# An antibody Fv against an Endozoicomonas oxidative damage protection protein

The target is an oxidative damage protection protein from Endozoicomonas, or possibly one domain of it.

Target sequence: MTRMVHCVRLKKEAEGLMVPPLPGPKGQWVFENVSQEAWTEWQIHQTRLINEKHLNLMQPEARQYLTEQMDKYFKGEAVDAADGYVPETK

The binder is an antibody Fv, numbered sequentially along each chain. Its residues are marked VH or VL, and unmarked residues belong to the target.

Starting Fv: VH: QVQLTESGPGLVAPSQSLSITCTVSGFSVTADADHWVRQPPGKGLEWLVVIDYNGITSYNSALKSRLSISKDNSKSQVFLKMNSLQTDDTAMYYCARLSAMQYWGQGTTLTVSS VL: DIELTQSPATLSVTPGDSVSLSCRASQSVRFFLHWYQQKSHESPRLLIKYADTLMSGIPSRFSGSGSGTDFTLSINSVETEDFGMYFCQQAYDDVSTFGGGTKLEIK

In silico complex, binder last:
């Protein structure tokens, strides 16, 4: 069974997630509007931000920063680069 | 197409309980959120409650002690119960589906009067 | 609970005018803000979801903007079928709320 969504990041119909990935309204929004592909790309970027910026997820400031970056990512805005990240030259 | 239809008692005496049912047609089995919203005559919209795919609920803060929501996925039904009705609970009651409420029923009128 | 303040309460216009409706939140709701239209004796109709995403089937003269606490619904060149009530809704908090509404009426 393949669940399709109109992905706000990819701007097209794409395979969606099987279940909401977060509790509450934020998870429901991702479930309804974000494809598996776009969600996976965000998770990779989030991990880079956490590792390269040495974010402590026990601190609310770090969680708020990641929330803001996620919003920018799915709204198509520029997101912060991780420290030490070098874009691929292809 | 997803369609929602509310059914309820219409007229209820004060202090009694409301039970209304939202029936979802179109055989949606997606992991969607379901809401109840009411509108007193001539007034605005008041959000009451949501239940998500996992059965997690959130309630209007002022009405929380009197509300409950449940669902039966095998019958494609969502249920609202409200206890201790008063005359100011008189309103049109709507069910709606998705977190941005894209699908609405036509509503069912509840009148609370002796 | 997050309070939504809609202004103006009533907006009287002539068809062809362009208008903006305001919704202000008591605290940030990020982009979790939706706009609904309700005509007499009808159920509400979702126009704009998540601040700026126009729903399929809604005329392109409608648009939404804003984030955080200040949001605007814009209608370019109002048509006679646009008259009615408009409500904003925040879905950021676990407890969702509606604004009090703006009535768009013919001058």
């Amino acid at each position: 069974m393949t669940r399709m969504v109109h992905c706000v990041r990819l701007k097209k119909e794409a395979e969606g997630l099987m279940v909401p990935p977060l509790p509450g309204p934020k998870g429901q929004w991702v479930f309804e509007n974000v494809s598996q592909e776009a969600w996976t790309e965000w998770q990779i970027h989030q991990t880079r931000l956490i590792n390269e910026k040495h974010l402590n997820l026990m601190q609310p400031e770090a969680r708020q920063y990641l929330t803001e970056q996620m919003d920018k990512y799915f709204k198509g805005e520029a997101v912060d680069a991780a420290d030490g990240y070098v874009p691929e030259t292809k | 197409q997803v369609q929602l239809t509310e059914s309820g008692p219409g007229l209820v005496a004060p202090s009694q309980s409301l039970s209304i049912t939202c029936t979802v047609s179109g055989f949606s089995v997606t992991a969607d959120a379901d809401h109840w919203v009411r509108q007193p005559p001539g007034k605005g919209l008041e959000w009451l409650v949501v239940i998500d795919y996992n059965g997690i609920t959130s309630y209007n803060s002022a009405l929380k002690s009197r509300l409950s929501i449940s669902k039966d996925n095998s019958k494609s039904q969502v249920f609202l119960k409200m206890n201790s009705l008063q005359t100011d609970d008189t309103a049109m009651y709507y069910c709606a589906r998705l977190s941005a409420m894209q699908y609405w029923g036509q509503g069912t009128t509840l009148t609370v009067s002796s | 609970d997050i309070e939504l303040t809609q202004s103006p309460a009533t907006l009287s216009v002539t068809p062809g005018d362009s208008v903006s409706l305001s919704c202000r939140a008591s605290q940030s709701v990020r982009f979790f803000l939706h706009w609904y239209q309700q005509k007499s004796h009808e159920s509400p109709r979702l126009l704009i979801k998540y601040a700026d995403t126009l729903m399929s089937g809604i005329p392109s003269r409608f648009s939404g903007s804003g984030s955080g606490t200040d949001f605007t619904l814009s209608i370019n060149s109002v048509e006679t079928e646009d008259f009615g009530m408009y409500f904003c809704q925040q879905a950021y908090d676990d407890v969702s709320t509606f604004g009090g509404g703006t009535k768009l009426e013919i001058k």

The site spans a proline-rich loop from V19 to G24, a helical stretch carrying Q28, W29, F31, E32 and N33, and a second helix bearing T67, D71 and K75. All structures and binding effects described here are computational predictions, with no experimental measurement behind them. Each design is compared with the baseline, the best design up to that point.

## 1. VH A31V and VL F31L

VH A31, in CDR-H1, touches F31 and hydrogen-bonds to Q28 through its backbone. VL F31, in CDR-L1, lies against W29, D71 and K75. Predicted affinity decreases, and the complex cannot be modelled reliably. Valine may crowd a tight spot, or leucine may cover less surface than the ring; the two effects cannot be separated.

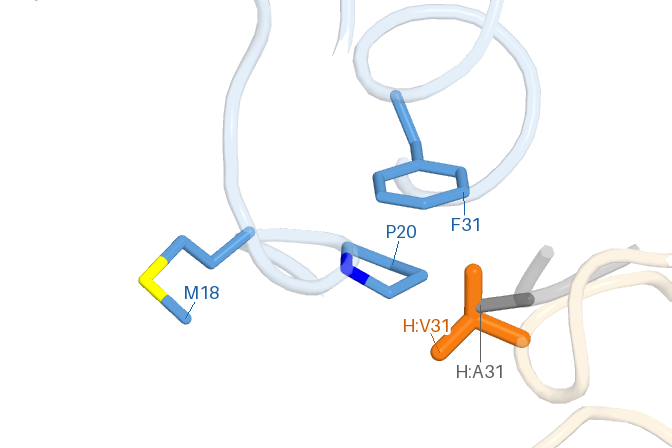
VH A31V beside M18, P20 and F31, with the old side chain gray, the new one orange and the target blue. Throughout, dashed lines are the polar contacts of just the one model drawn; the text follows the consensus of the predictions, so the two can differ.

## 2. VL Y50H and VL D52N

In CDR-L2, VL Y50 rests on W29 and makes a backbone hydrogen bond to K75, while VL D52 forms a salt bridge with that lysine. The pair is computed to be unfavorable, and the binding geometry becomes uncertain. Asparagine cannot keep the charge pairing and histidine offers less nonpolar surface, so either could be responsible.

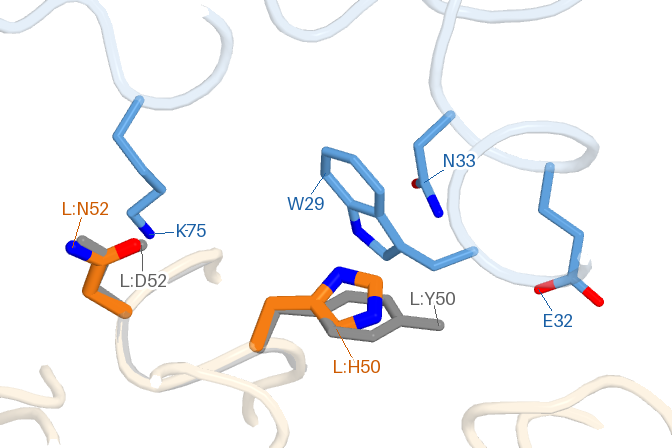
VL Y50H and VL D52N, overlaid on the earlier design's pose, near W29, E32, N33 and K75.

## 3. VH A31V and VL R30D

The valine substitution beside F31 now accompanies a charge reversal at VL R30, which touches T67 and forms a salt bridge with D71. Predicted binding is reduced, again without a dependable model. An aspartate facing D71 would plausibly be repelled, although the valine may also contribute.

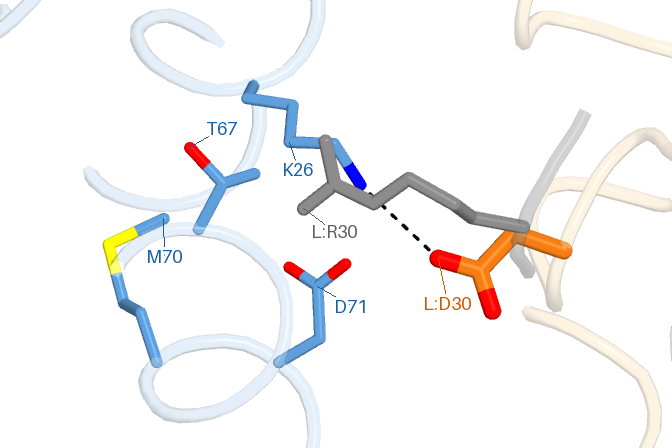
VL R30D with K26, T67, M70 and D71.

## 4. VH D52Y

VH D52, in CDR-H2, only grazes Q28. With tyrosine here, predicted affinity increases, and this design becomes the baseline. The ring contacts G24 and Q28, suggesting that a longer side chain bridges a gap that aspartate leaves open. Elsewhere, VH V29 gains contact with F31, VL Y92 loses its hold on K26, and VL R30 leaves T67 and approaches the similarly charged K26.

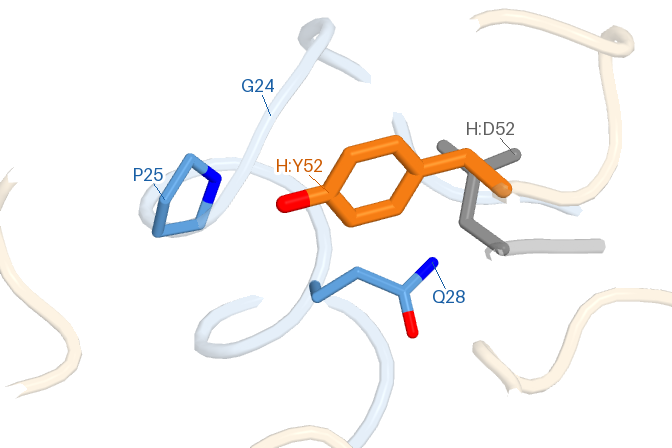
VH D52Y with G24, P25 and Q28.

## 5. VH F27L and VL Y50F

VH F27, in CDR-H1, has no persistent target contact, and VL Y50 lies against W29. Predicted binding is essentially unchanged, so the baseline stands. VH L27 stays clear of the target, while VL F50 touches both W29 and N33. The tyrosine hydroxyl appears dispensable.

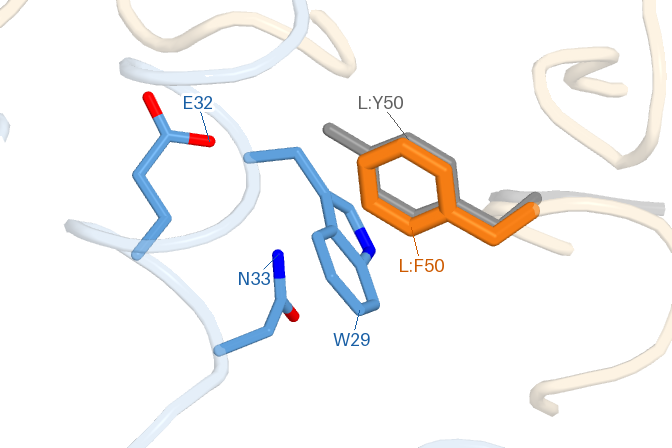
VL Y50F with W29, E32 and N33.

## 6. VL F31V

This change shrinks the side chain that meets W29, D71 and K75. Predicted affinity decreases sharply, and no trustworthy arrangement of the complex emerges. Valine is probably too short to span the two helices, which would also fit the result with leucine in design 1.

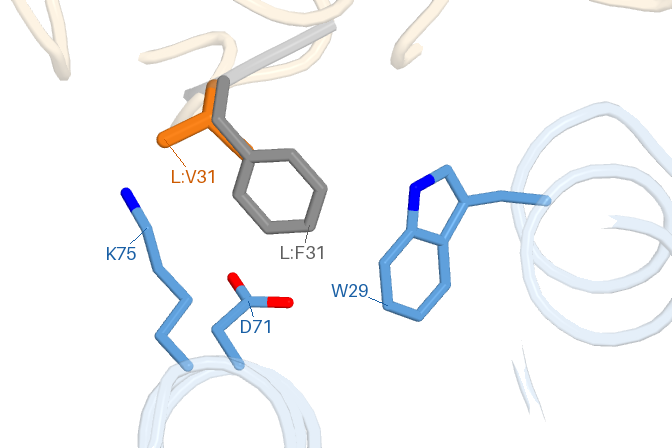
VL F31V with W29, D71 and K75.

## 7. VH D32Y

VH D32, in CDR-H1, sits close to E32, another negative charge. The substitution is computed to be roughly neutral and is not kept. Tyrosine removes the like-charge pairing and touches F31, but VH V29 loses its own contact with F31, so gains and losses may cancel.

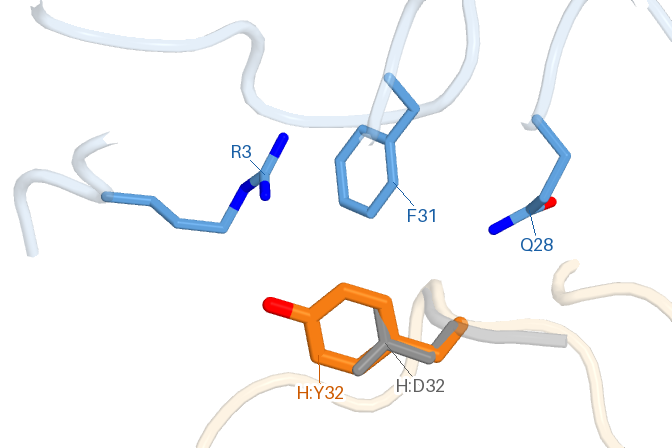
VH D32Y with R3, Q28 and F31.

## 8. VH V29S and VL Y50L

VH V29, in CDR-H1, contacts R3 and F31, and VL Y50 rests on W29. Predicted binding is improved, and both changes enter the baseline. VH S29 merely brushes F31, whereas VL L50 touches W29 and N33 and makes a backbone hydrogen bond to K75. VH Y52 also reaches P25, and VL R30 moves away from K26. The Fv may settle more comfortably with smaller side chains here, but neither change can be credited alone.

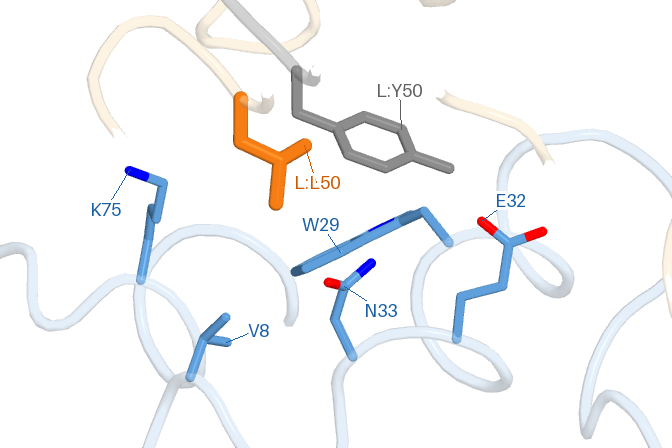
VL Y50L with V8, W29, E32, N33 and K75.

## 9. VH F27A and VH S29M

In this baseline VH F27 contacts M1, and VH S29 lightly touches F31. Together the changes are computed to be unfavorable. Neither new residue keeps a lasting target contact. Besides losing those contacts, the pair may disturb the shape of CDR-H1, which a bulky residue at VH 27 often supports.

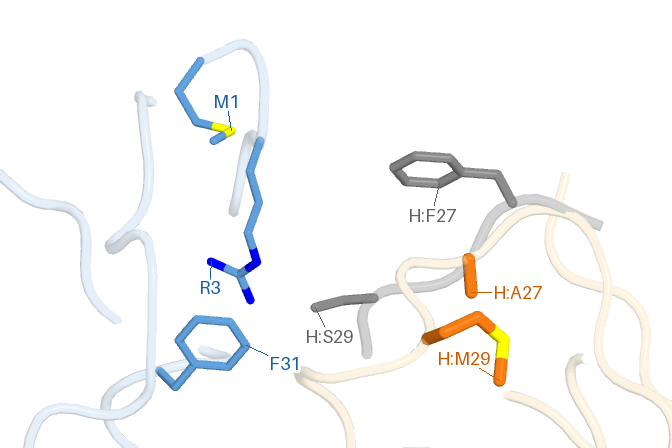
VH F27A and VH S29M with M1, R3 and F31.

## 10. VL Y92H

VL Y92, in CDR-L3, no longer has a stable contact with the target. Predicted affinity increases with histidine, which is carried forward. The new residue makes no stable contact either, so the contacts do not explain the gain.

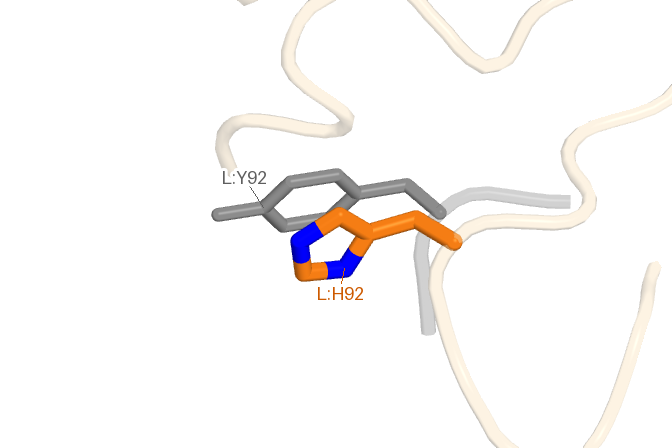
VL Y92H, with no target residue near enough to be drawn.

## 11. VL F31W

A larger aromatic replaces the ring lying against W29, D71 and K75. Predicted binding is about the same, and phenylalanine stays. Tryptophan retains W29 and K75, adds F74 and hydrogen-bonds to D71, while VL R30 loses its close packing with D71. The position seems to suit a large ring, without rewarding extra bulk.

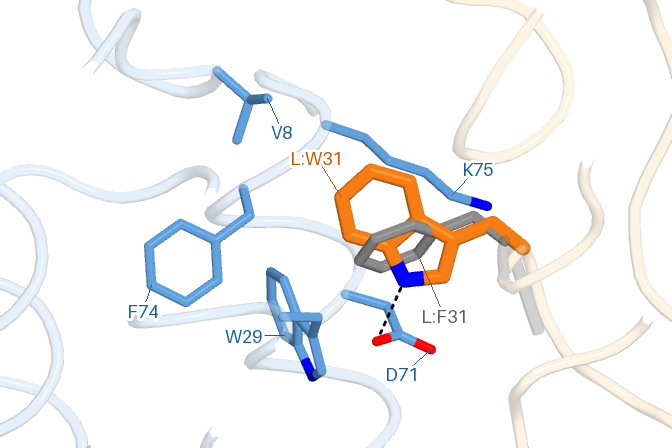
VL F31W with V8, W29, D71, F74 and K75.

## 12. VH L98F and VL A91S

VH L98, in CDR-H3, lies against E32, and VL A91, in CDR-L3, skims P25. The combination is computed to be favorable and becomes the baseline. Both new residues keep the same partners. Phenylalanine may cover the aliphatic part of E32 more fully, but the contacts show no clear cause, and neither change is tested alone.

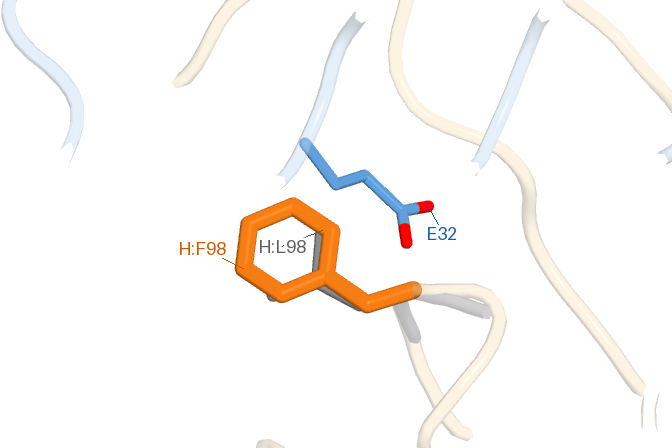
VH L98F with E32.

## 13. VH D32Y

This substitution returns on a different baseline, where VH D32 makes only glancing contact with R3, Q28 and F31. Predicted affinity decreases. Tyrosine hydrogen-bonds to R3 and touches F31, and new hydrogen bonds link the VH A33 backbone to Q28 and E32, and VH Y53 to the L22 backbone. However, VH Y52 loses G24 and VL R30 loses T67. As in design 7, the ring seems to gain contacts at the expense of others, here at a net cost.

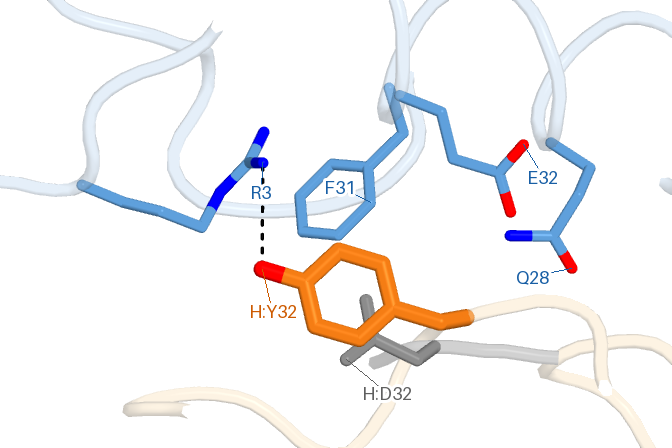
VH D32Y with R3, Q28, F31 and E32.

## 14. VH Y52E

VH Y52 lies across G24, P25 and Q28. Glutamate leaves predicted binding largely unchanged, and tyrosine is retained. VH E52 touches G24 and hydrogen-bonds to its backbone, while VH D32 gains a salt bridge with R3 and VH I56 settles against P23. Since glutamate matches tyrosine, which outperforms aspartate, reach probably matters more here than aromaticity.

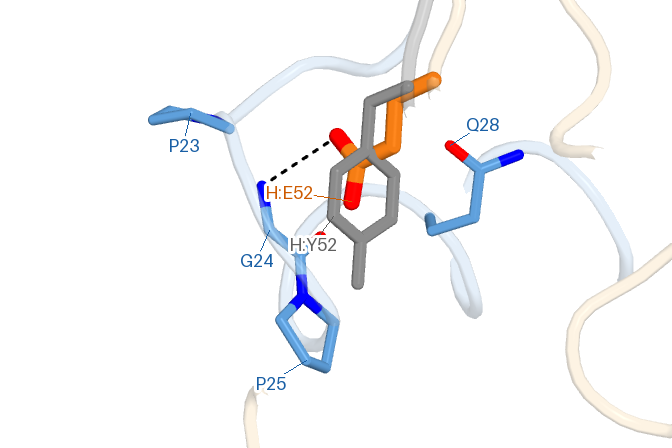
VH Y52E with P23, G24, P25 and Q28.

## 15. VH Y52E and VH I56D

The change at VH Y52, which covers G24, P25 and Q28, is paired with one at VH I56, a CDR-H2 residue just brushing P23. Predicted binding is reduced. VH E52 engages G24 as before, but VH D56 makes only faint contact with P23. Because the glutamate alone is neutral, the aspartate is the likely cause: it replaces a nonpolar partner for proline and puts two acids close together.

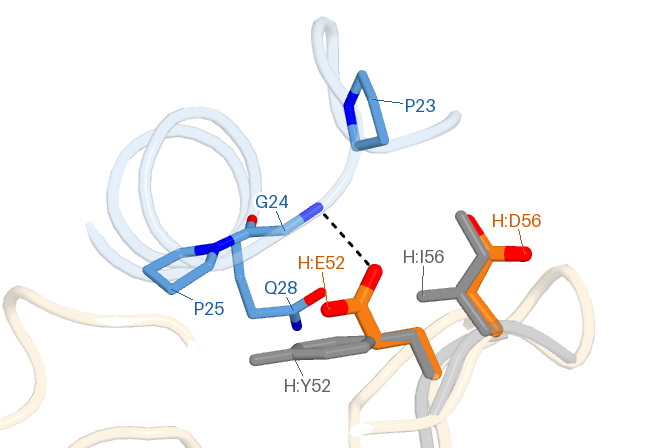
VH Y52E and VH I56D with P23, G24, P25 and Q28.

## The resulting Fv

Design 12 is the best overall. It carries VH V29S, D52Y and L98F, together with VL Y50L, A91S and Y92H. Its predicted binding is greatly improved over the start, and its interface is modelled with confidence.

Final Fv: VH: QVQLTESGPGLVAPSQSLSITCTVSGFSSTADADHWVRQPPGKGLEWLVVIYYNGITSYNSALKSRLSISKDNSKSQVFLKMNSLQTDDTAMYYCARFSAMQYWGQGTTLTVSS VL: DIELTQSPATLSVTPGDSVSLSCRASQSVRFFLHWYQQKSHESPRLLIKLADTLMSGIPSRFSGSGSGTDFTLSINSVETEDFGMYFCQQSHDDVSTFGGGTKLEIK

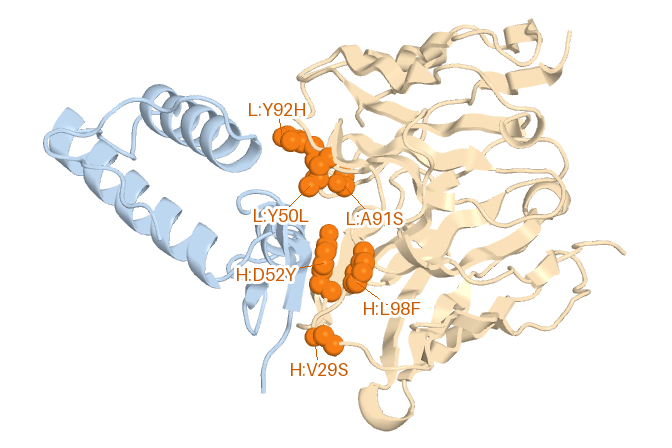
The final complex, with the target pale blue, the binder pale orange and side chains that differ from the start as orange spheres.

## What the predictions favor

On the VL side, the predictions favor a large aromatic at VL 31, spanning W29, D71 and K75. It is flanked by complementary charges, VL R30 for D71 and VL D52 for K75, though their replacements are tested only alongside other changes. Leucine suits VL 50 near N33, at least when paired with VH S29.

On the VH side, position 52 calls for enough length to reach G24, and position 56 for a nonpolar group beside P23. VH A31 and VH S99 supply hydrogen bonds to Q28 and E32, with the hydrophobic VH F98 also against E32.

The changes to avoid are a small aliphatic residue at VL 31, an acid at VH 56 alongside VH E52, tyrosine at VH 32 and, less certainly, disruption of either VL salt bridge. Added contacts alone do not ensure higher predicted affinity, especially when existing ones are lost in exchange.